A tyrosine on one strand of the target lies within reach of two antibody loops, offering both an aromatic ring to pack against and a hydroxyl for hydrogen bonding. The target is small ribosomal subunit protein bS6 from Spirochaetales, and the binder is an antibody Fv.

Target sequence: MRLYELVCAFRVQEGRDAAGIEAVKQILSDAEAVITSEDDMGDREFAYEVKKETRGRYRLFTVQLNQEKLPGIEEALKLHSEVLRFLFVLKEK

Starting design: VH: EVQLVESGGGLVQPGRSLRLSCAASGFTFQIYFMHWVRQVPGKGLEWVSGIDPLFGMAGYVKSVKGRFTISRDNAKNSLYLQMNSLRAEDTALYYCVKIHLYSPSIGHQPSWGQGTLVTVSS VL: DIQMTQSPSTLSASVGDRVTITCRASQSIRDHLAWYQQKPGKAPKFLIYKASTLHRGTPSRFSGSGDGTEFSLTISSLQPDDFATYYCLESYSNAHTFGQGTKVEIK

In silico complex, binder last:
């Protein structure tokens, strides 16, 4: 189990960020990952449209996960329509 | 501790170019919005440019759009500002900034560097 | 670019006074407003984000209010450490904008 930081951008309108957050948590739970903290990073206007959105809501998850599970997690996140973009970074101690 | 160290300032003539650099340490640089802010001594703050961590999208204040380019190198934990076609009005102390704009950061205090002085004069 | 109009430019006050600084945005920025404090020769210090939420370490005598286009920063009982210049910053748009600043001076 290694500690990662995951930043995700979600859709803002009509509470759709909640759907995206739930999807992320389900994908992580299915891989037996443990979320140790979450931070709201706010929403921002995009310089150009992303998946028909002009604005995104950013959230930081700190996650313990098995590194060999990471490719499967990333594939699932990439395919989910409620997740505009994500980035995993290994957190150094 | 979070540290931001700016470099690359100096005295240059109008129309010339400079490249500012910012070395970052003490935080996970790759996941944060990073910004350049400038201040003429004795005057107010001006946000110059910012860059997003996920998409690499950049924003610029109107007065520098088309002349300045912000970039980041996550492998080197470094932020850059390429400043072309410099004008006298660009004379300022330039700060590299990890700004707390909307979200509370878990961890360390918001970080501003000490700044690097750019003087544009004939 | 969004225009941020901050007032007053200079405010003279005594220790113990209640002071209020305002920012007006040229369009709605919802709650995407921060407040900074700067003392001469120093980098700005983060005070408030989301218009009204105190940053960790900000004294409770500071408060922020507003939503949309009208925002204020209030210091309930001015202390010697509070003589400084204050700036609002909008982060709603892709290009962010500081207000012009308010210098709070000893009367």
């Amino acid at each position: 189990m290694r500690l990662y930081e995951l930043v995700c951008a979600f859709r803002v309108q009509e509470g759709r960020d909640a759907a995206g957050i739930e999807a992320v948590k389900q994908i992580l739970s299915d891989a037996e990952a443990v979320i140790t903290s979450e931070d709201d990073m706010g929403d921002r206007e995009f310089a150009y449209e992303v998946k028909k959105e002009t604005r995104g809501r950013y959230r930081l998850f700190t996650v313990q996960l098995n590194q060999e599970k990471l490719p499967g997690i990333e594939e699932a996140l990439k395919l989910h329509s409620e997740v505009l973009r994500f980035l995993f970074v290994l957190k150094e101690k | 501790e979070v540290q931001l160290v700016e470099s690359g300032g100096g005295l240059v003539q109008p129309g010339r170019s400079l490249r500012l650099s910012c070395a970052a340490s003490g935080f996970t640089f790759q996941i944060y919005f990073m910004h350049w802010v400038r201040q003429v001594p004795g005057k107010g703050l001006e946000w110059v440019s910012g860059i997003d961590p996920l998409f690499g999208m950049a924003g610029y204040v109107k007065s520098v759009k088309g002349r300045f380019t912000i970039s980041r190198d996550n492998a080197k934990n470094s932020l850059y500002l390429q400043m072309n076609s410099l004008r006298a009005e660009d004379t300022a102390l330039y700060y590299c900034v990890k700004i707390h704009l909307y979200s509370p950061s878990i961890g360390h205090q918001p970080s501003w560097g000490q700044g690097t002085l750019v003087t544009v004069s004939s | 670019d969004i225009q941020m109009t901050q007032s007053p430019s200079t405010l003279s006050a005594s220790v113990g006074d209640r002071v209020t600084i305002t920012c007006r945005a040229s369009q709605s920025i919802r709650d995407h407003l921060a407040w900074y404090q700067q003392k001469p020769g120093k980098a700005p210090k983060f005070l408030i984000y989301k218009a009204s939420t105190l940053h960790r370490g900000t004294p409770s005598r500071f408060s922020g209010s507003g939503d949309g286009t009208e925002f204020s920063l209030t210091i309930s009982s001015l202390q010697p450490d509070d003589f400084a210049t204050y700036y609002c910053l909008e982060s709603y748009s892709n290009a962010h904008t500081f207000g012009q600043g308010t210098k709070v001076e000893i009367k």

Numbering is sequential along each chain and follows no antibody scheme. The tyrosine is target Y58, and the site spans the neighbouring strands and a loop around target F46. All structures are models, and every judgment about binding comes from computation, not measurement. Each variant is compared with the parent, the best design so far.

## Variant 1: positions 100 and 94

Heavy-chain H100N changes a CDR-H3 residue with no steady target contact. Light-chain N94S changes a CDR-L3 residue that packs on target E45 and hydrogen-bonds to it through the backbone. The modelled interaction gets stronger, and both changes carry forward.

Heavy-chain N100 touches target M41, while light-chain S94 keeps the old contacts and adds target A47. Nearby, heavy-chain H108 takes over from I106 at target D39. The smaller side chains may settle more closely, but neither change can be credited alone.

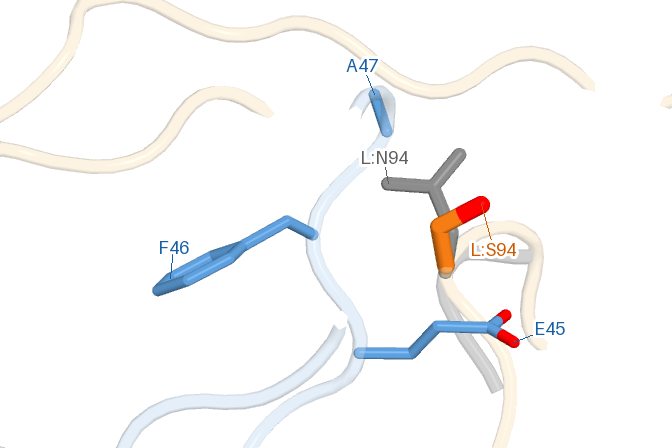
Light-chain N94S beside target E45, F46 and A47, with the old side chain gray, the new one orange and the target blue. Dashes in these pictures mark polar contacts in a single prediction; the text follows the consensus of the predictions, so the two can differ.

## Variant 2: position 57

Heavy-chain M57Q replaces a CDR-H2 methionine lying against target F46, A47, Y48 and V50. The change is predicted to be harmless but no help, so the parent stays.

Glutamine gives up target F46 and V50 but hydrogen-bonds to the backbone of A47 and Y48. The new bonds plausibly offset the lost packing.

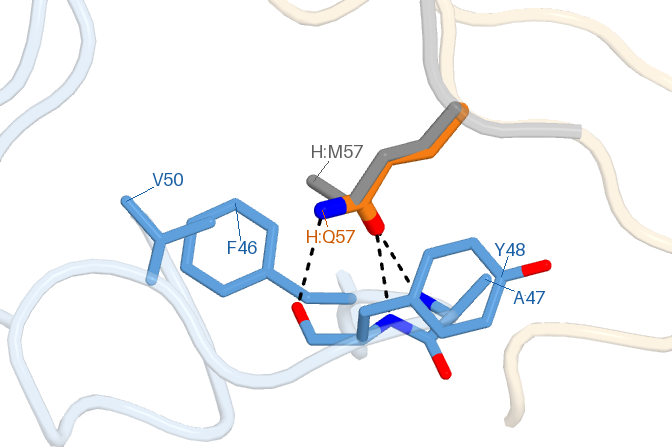
Heavy-chain M57Q with target F46, A47, Y48 and V50.

## Variant 3: positions 33 and 92

Heavy-chain F33L removes a CDR-H1 ring that rests on target R44 and Y58. Light-chain Y92A removes another, from a residue that packs on target R55 and makes a backbone hydrogen bond to it. This variant ranks far lower.

The model finds no reliable placement for the binder, so there are no new contacts to interpret. Either ring, or both, may matter.

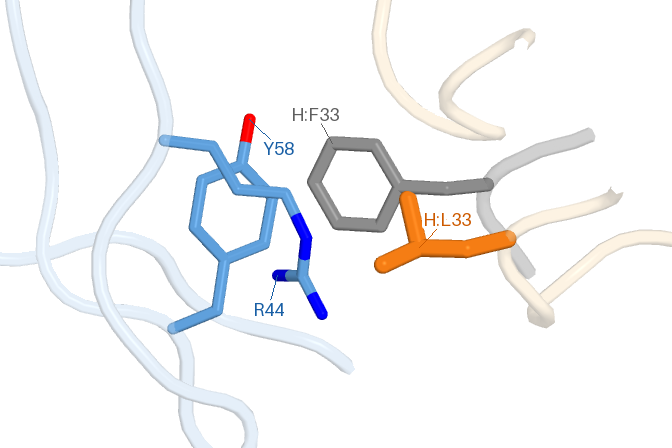
Heavy-chain F33L with target R44 and Y58.

## Variant 4: positions 57 and 92

Heavy-chain M57L changes the contact with the target F46 loop, and light-chain Y92W enlarges the ring on target R55. The pair ranks level with the parent and is not kept.

Leucine still reaches target F46 and Y48, and tryptophan preserves both interactions with R55. Light-chain R30 loses a salt bridge to target D43 but also escapes the like charge of R55, effects that may cancel.

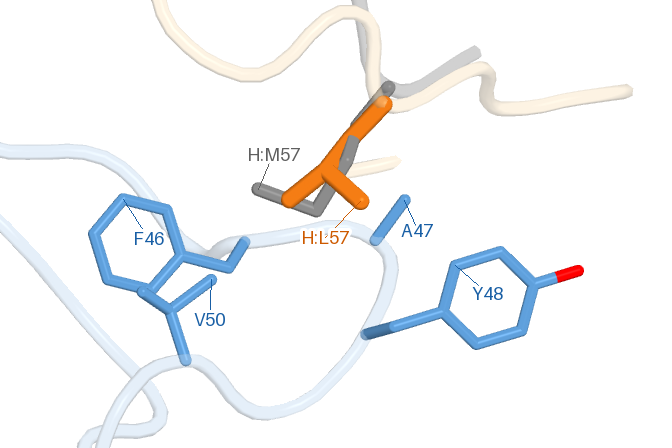
Heavy-chain M57L with target F46, A47, Y48 and V50.

## Variant 5: position 99

Heavy-chain I99D puts an acid in CDR-H3, where isoleucine makes no lasting contact with the target. The change is computed to be favorable, and this variant becomes the parent.

Aspartate forms a salt bridge with target R44. Pairing with this positive charge probably explains the gain, outweighing a lost hydrogen bond from light-chain H32 to target D43 and lost packing of heavy-chain H108 on target L60.

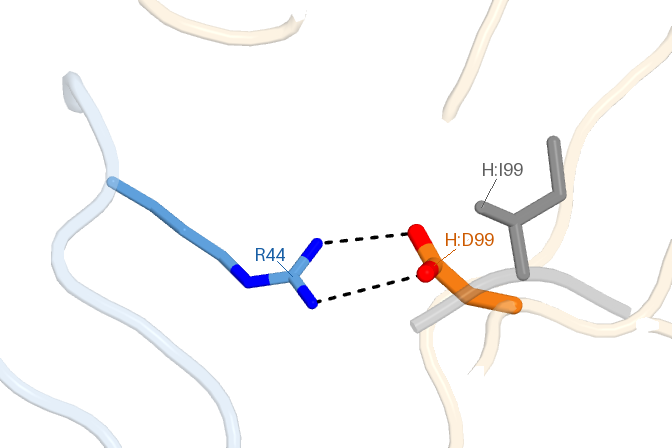
Heavy-chain I99D with target R44.

## Variant 6: position 33

Heavy-chain F33P, on its own, replaces the ring against target R44 and Y58. The modelled interaction gets weaker.

Proline only grazes target M41 and R44 and misses Y58. Lost packing is the likely cost, though proline may also strain the loop.

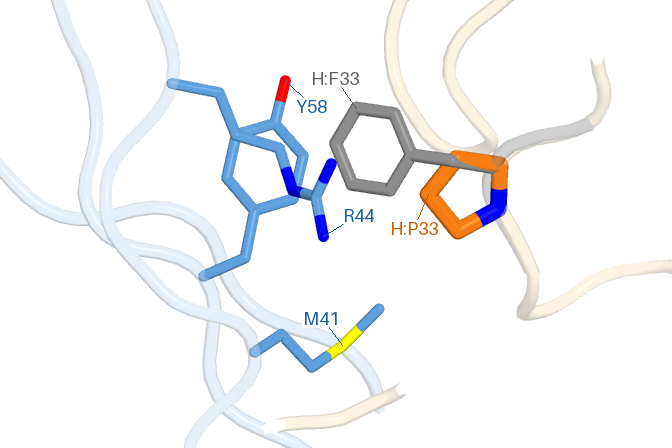
Heavy-chain F33P with target M41, R44 and Y58.

## Variant 7: positions 31 and 94

Heavy-chain I31F enlarges a CDR-H1 residue seated on target E5, V7, L60 and V89. Light-chain S94Y enlarges the one beside target E45 and A47. Together they underperform badly in silico.

Phenylalanine adds target L87, and tyrosine shifts its packing from target E45 to F46. Elsewhere, light-chain H32 loses its bond to the backbone of target D43. Crowding is possible, but the contacts do not explain so large a drop. Touching more residues need not mean fitting better.

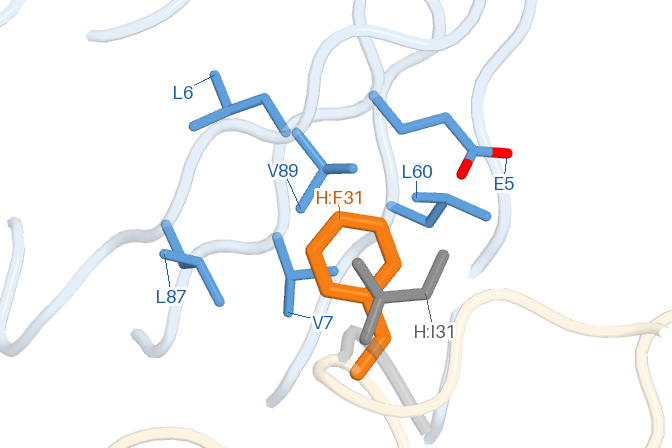
Heavy-chain I31F with target E5, V7, L60, L87 and V89.

## Variant 8: positions 33 and 57

Heavy-chain F33I and M57I place isoleucines at the contacts with target R44 and Y58 and with the F46 loop, respectively. The variant ranks lower.

Heavy-chain I57 covers the loop well, but I33 reaches only target R44. As with proline, the Y58 contact disappears, making position 33 the likelier cause.

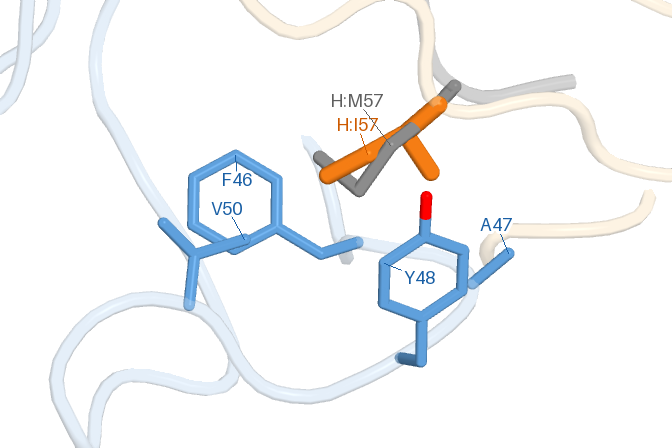
Heavy-chain M57I with target F46, A47, Y48 and V50.

## Variant 9: position 93

Light-chain S93T adds a methyl group to a residue that just brushes target E45. The predicted effect is neutral, and the parent is retained.

Threonine makes the same glancing contact, so the methyl apparently finds little to pack against.

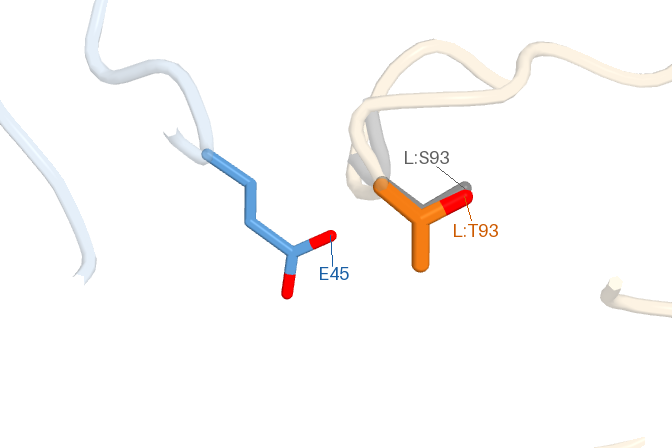
Light-chain S93T with target E45.

## Variant 10: positions 33 and 94

Heavy-chain F33L again replaces the ring on target R44 and Y58, now with light-chain S94G, which strips the side chain from beside target E45 and A47. The modelled interaction gets much weaker.

Leucine keeps target R44 but loses Y58. Glycine keeps the backbone hydrogen bond, loses the packing and may loosen CDR-L3. Both changes could contribute.

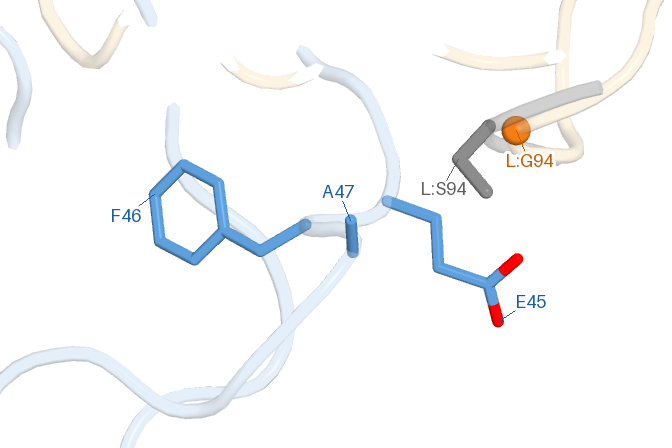
Light-chain S94G with target E45, F46 and A47.

## Variant 11: position 55

Heavy-chain F55H changes a CDR-H2 ring nestled among target A9, F46, V50, Y58, L84 and R85. It is predicted to be very harmful.

Histidine retains only target R85, and neighbouring heavy-chain L54 loses target C8 and A9. This largely hydrophobic pocket seems poorly suited to a polar ring.

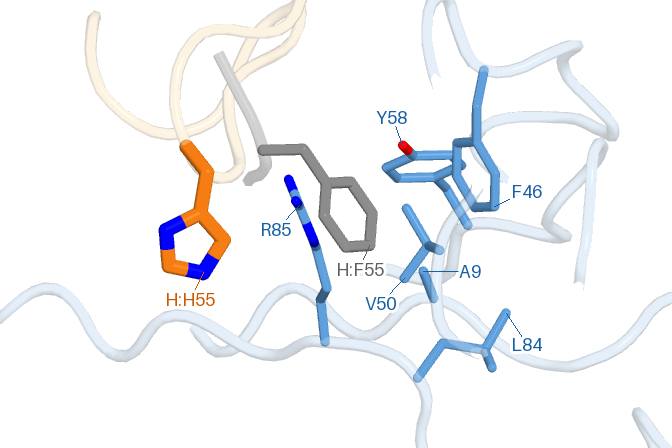
Heavy-chain F55H with target A9, F46, V50, Y58, L84 and R85.

## Variant 12: positions 55 and 57

Heavy-chain F55V shrinks the residue in that pocket, while heavy-chain M57W enlarges the one on target F46, Y48 and V50. The combination is computed to be unfavorable.

Tryptophan covers the loop and hydrogen-bonds to target Y48, but valine hardly reaches Y48 and R85. Heavy-chain L54 also loses its backbone bond to target R85. Valine is probably too short for the pocket, however hydrophobic it is.

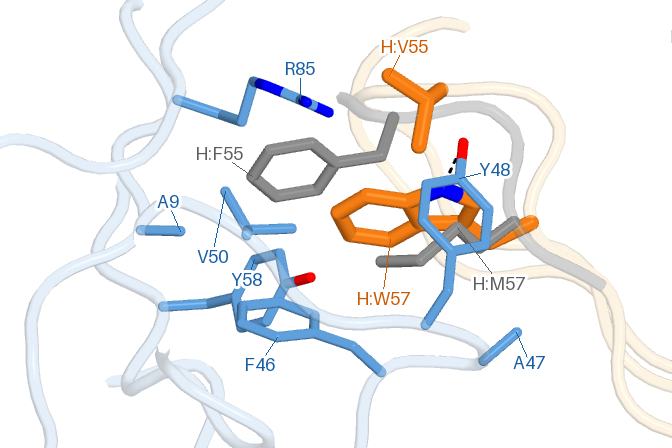
Heavy-chain F55V and M57W with target A9, F46, Y48, V50, Y58 and R85.

## Variant 13: positions 54 and 55

Heavy-chain L54D puts a charge where leucine packs on target V7, C8, A9, Y58, R85, F86 and L87. Heavy-chain F55Y adds a hydroxyl to the pocket ring. The variant ranks far below the parent.

Aspartate gains a salt bridge to target R85 but keeps little of the packing, and tyrosine merely skims R85. Heavy-chain D52 loses its hydrogen bond to target Y58. One ion pair apparently cannot repay so much lost nonpolar contact.

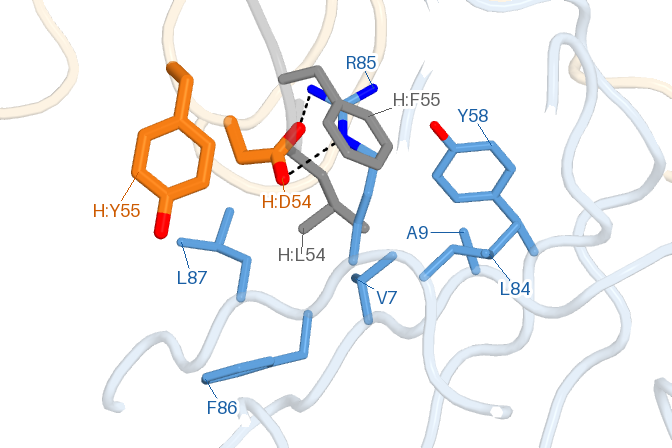
Heavy-chain L54D and F55Y with target V7, A9, Y58, L84, R85 and L87.

## Variant 14: positions 30 and 104

Heavy-chain Q30R lengthens a residue touching target V89, and heavy-chain P104S changes one with no steady contact. In silico, the pair performs about as well as the parent and is not adopted.

Arginine adds target L87, while serine stays clear of the target. A new salt bridge between light-chain K50 and target D40 brings no net gain, suggesting that these outer contacts count for little.

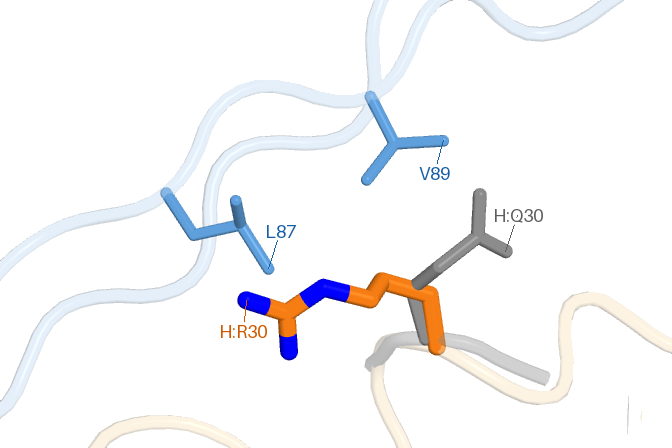
Heavy-chain Q30R with target L87 and V89.

## Variant 15: position 92

Light-chain Y92F removes the hydroxyl from the ring on target R55. The ranking is essentially unchanged, and the parent stands.

Phenylalanine keeps both the packing and the backbone hydrogen bond, so the hydroxyl appears dispensable.

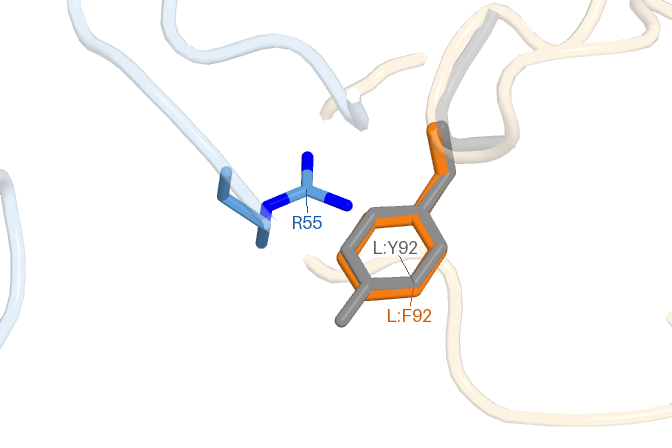
Light-chain Y92F with target R55.

## What the target wants

The best design is variant 5, carrying heavy-chain I99D and H100N and light-chain N94S. It ranks far higher than the start, with a confidently predicted interface.

Final design: VH: EVQLVESGGGLVQPGRSLRLSCAASGFTFQIYFMHWVRQVPGKGLEWVSGIDPLFGMAGYVKSVKGRFTISRDNAKNSLYLQMNSLRAEDTALYYCVKDNLYSPSIGHQPSWGQGTLVTVSS VL: DIQMTQSPSTLSASVGDRVTITCRASQSIRDHLAWYQQKPGKAPKFLIYKASTLHRGTPSRFSGSGDGTEFSLTISSLQPDDFATYYCLESYSSAHTFGQGTKVEIK

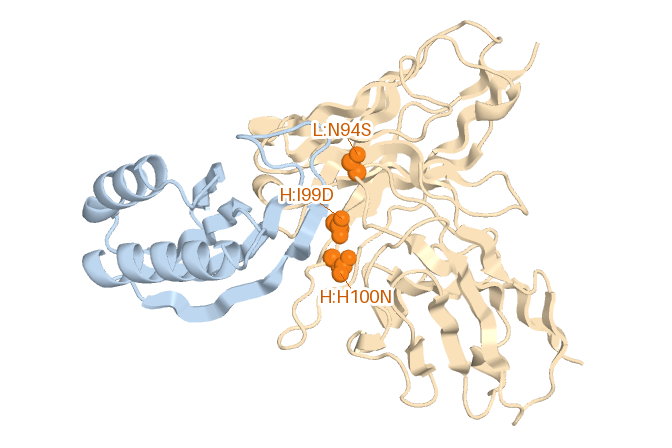
The whole final complex, with the target pale blue, the binder pale orange and the side chains that differ from the start as orange spheres.

The predictions favor a hydrophobic core around target Y58. Heavy-chain F55 fills the pocket, L54 lies across the adjoining strands, F33 bridges target R44 and Y58, and D52 hydrogen-bonds to Y58. Beside this core, they favor an acid at heavy-chain 99 to pair with target R44.

On less direct evidence, they favor isoleucine at heavy-chain 31, serine at light-chain 94 and an aromatic ring at light-chain 92. Heavy-chain 57 accepts glutamine or leucine, and light-chain 93 accepts threonine.

What the predictions disfavor is replacing heavy-chain F33 with a non-aromatic residue, shrinking F55, or bringing polar groups into heavy-chain 54 and 55, even when a salt bridge is on offer.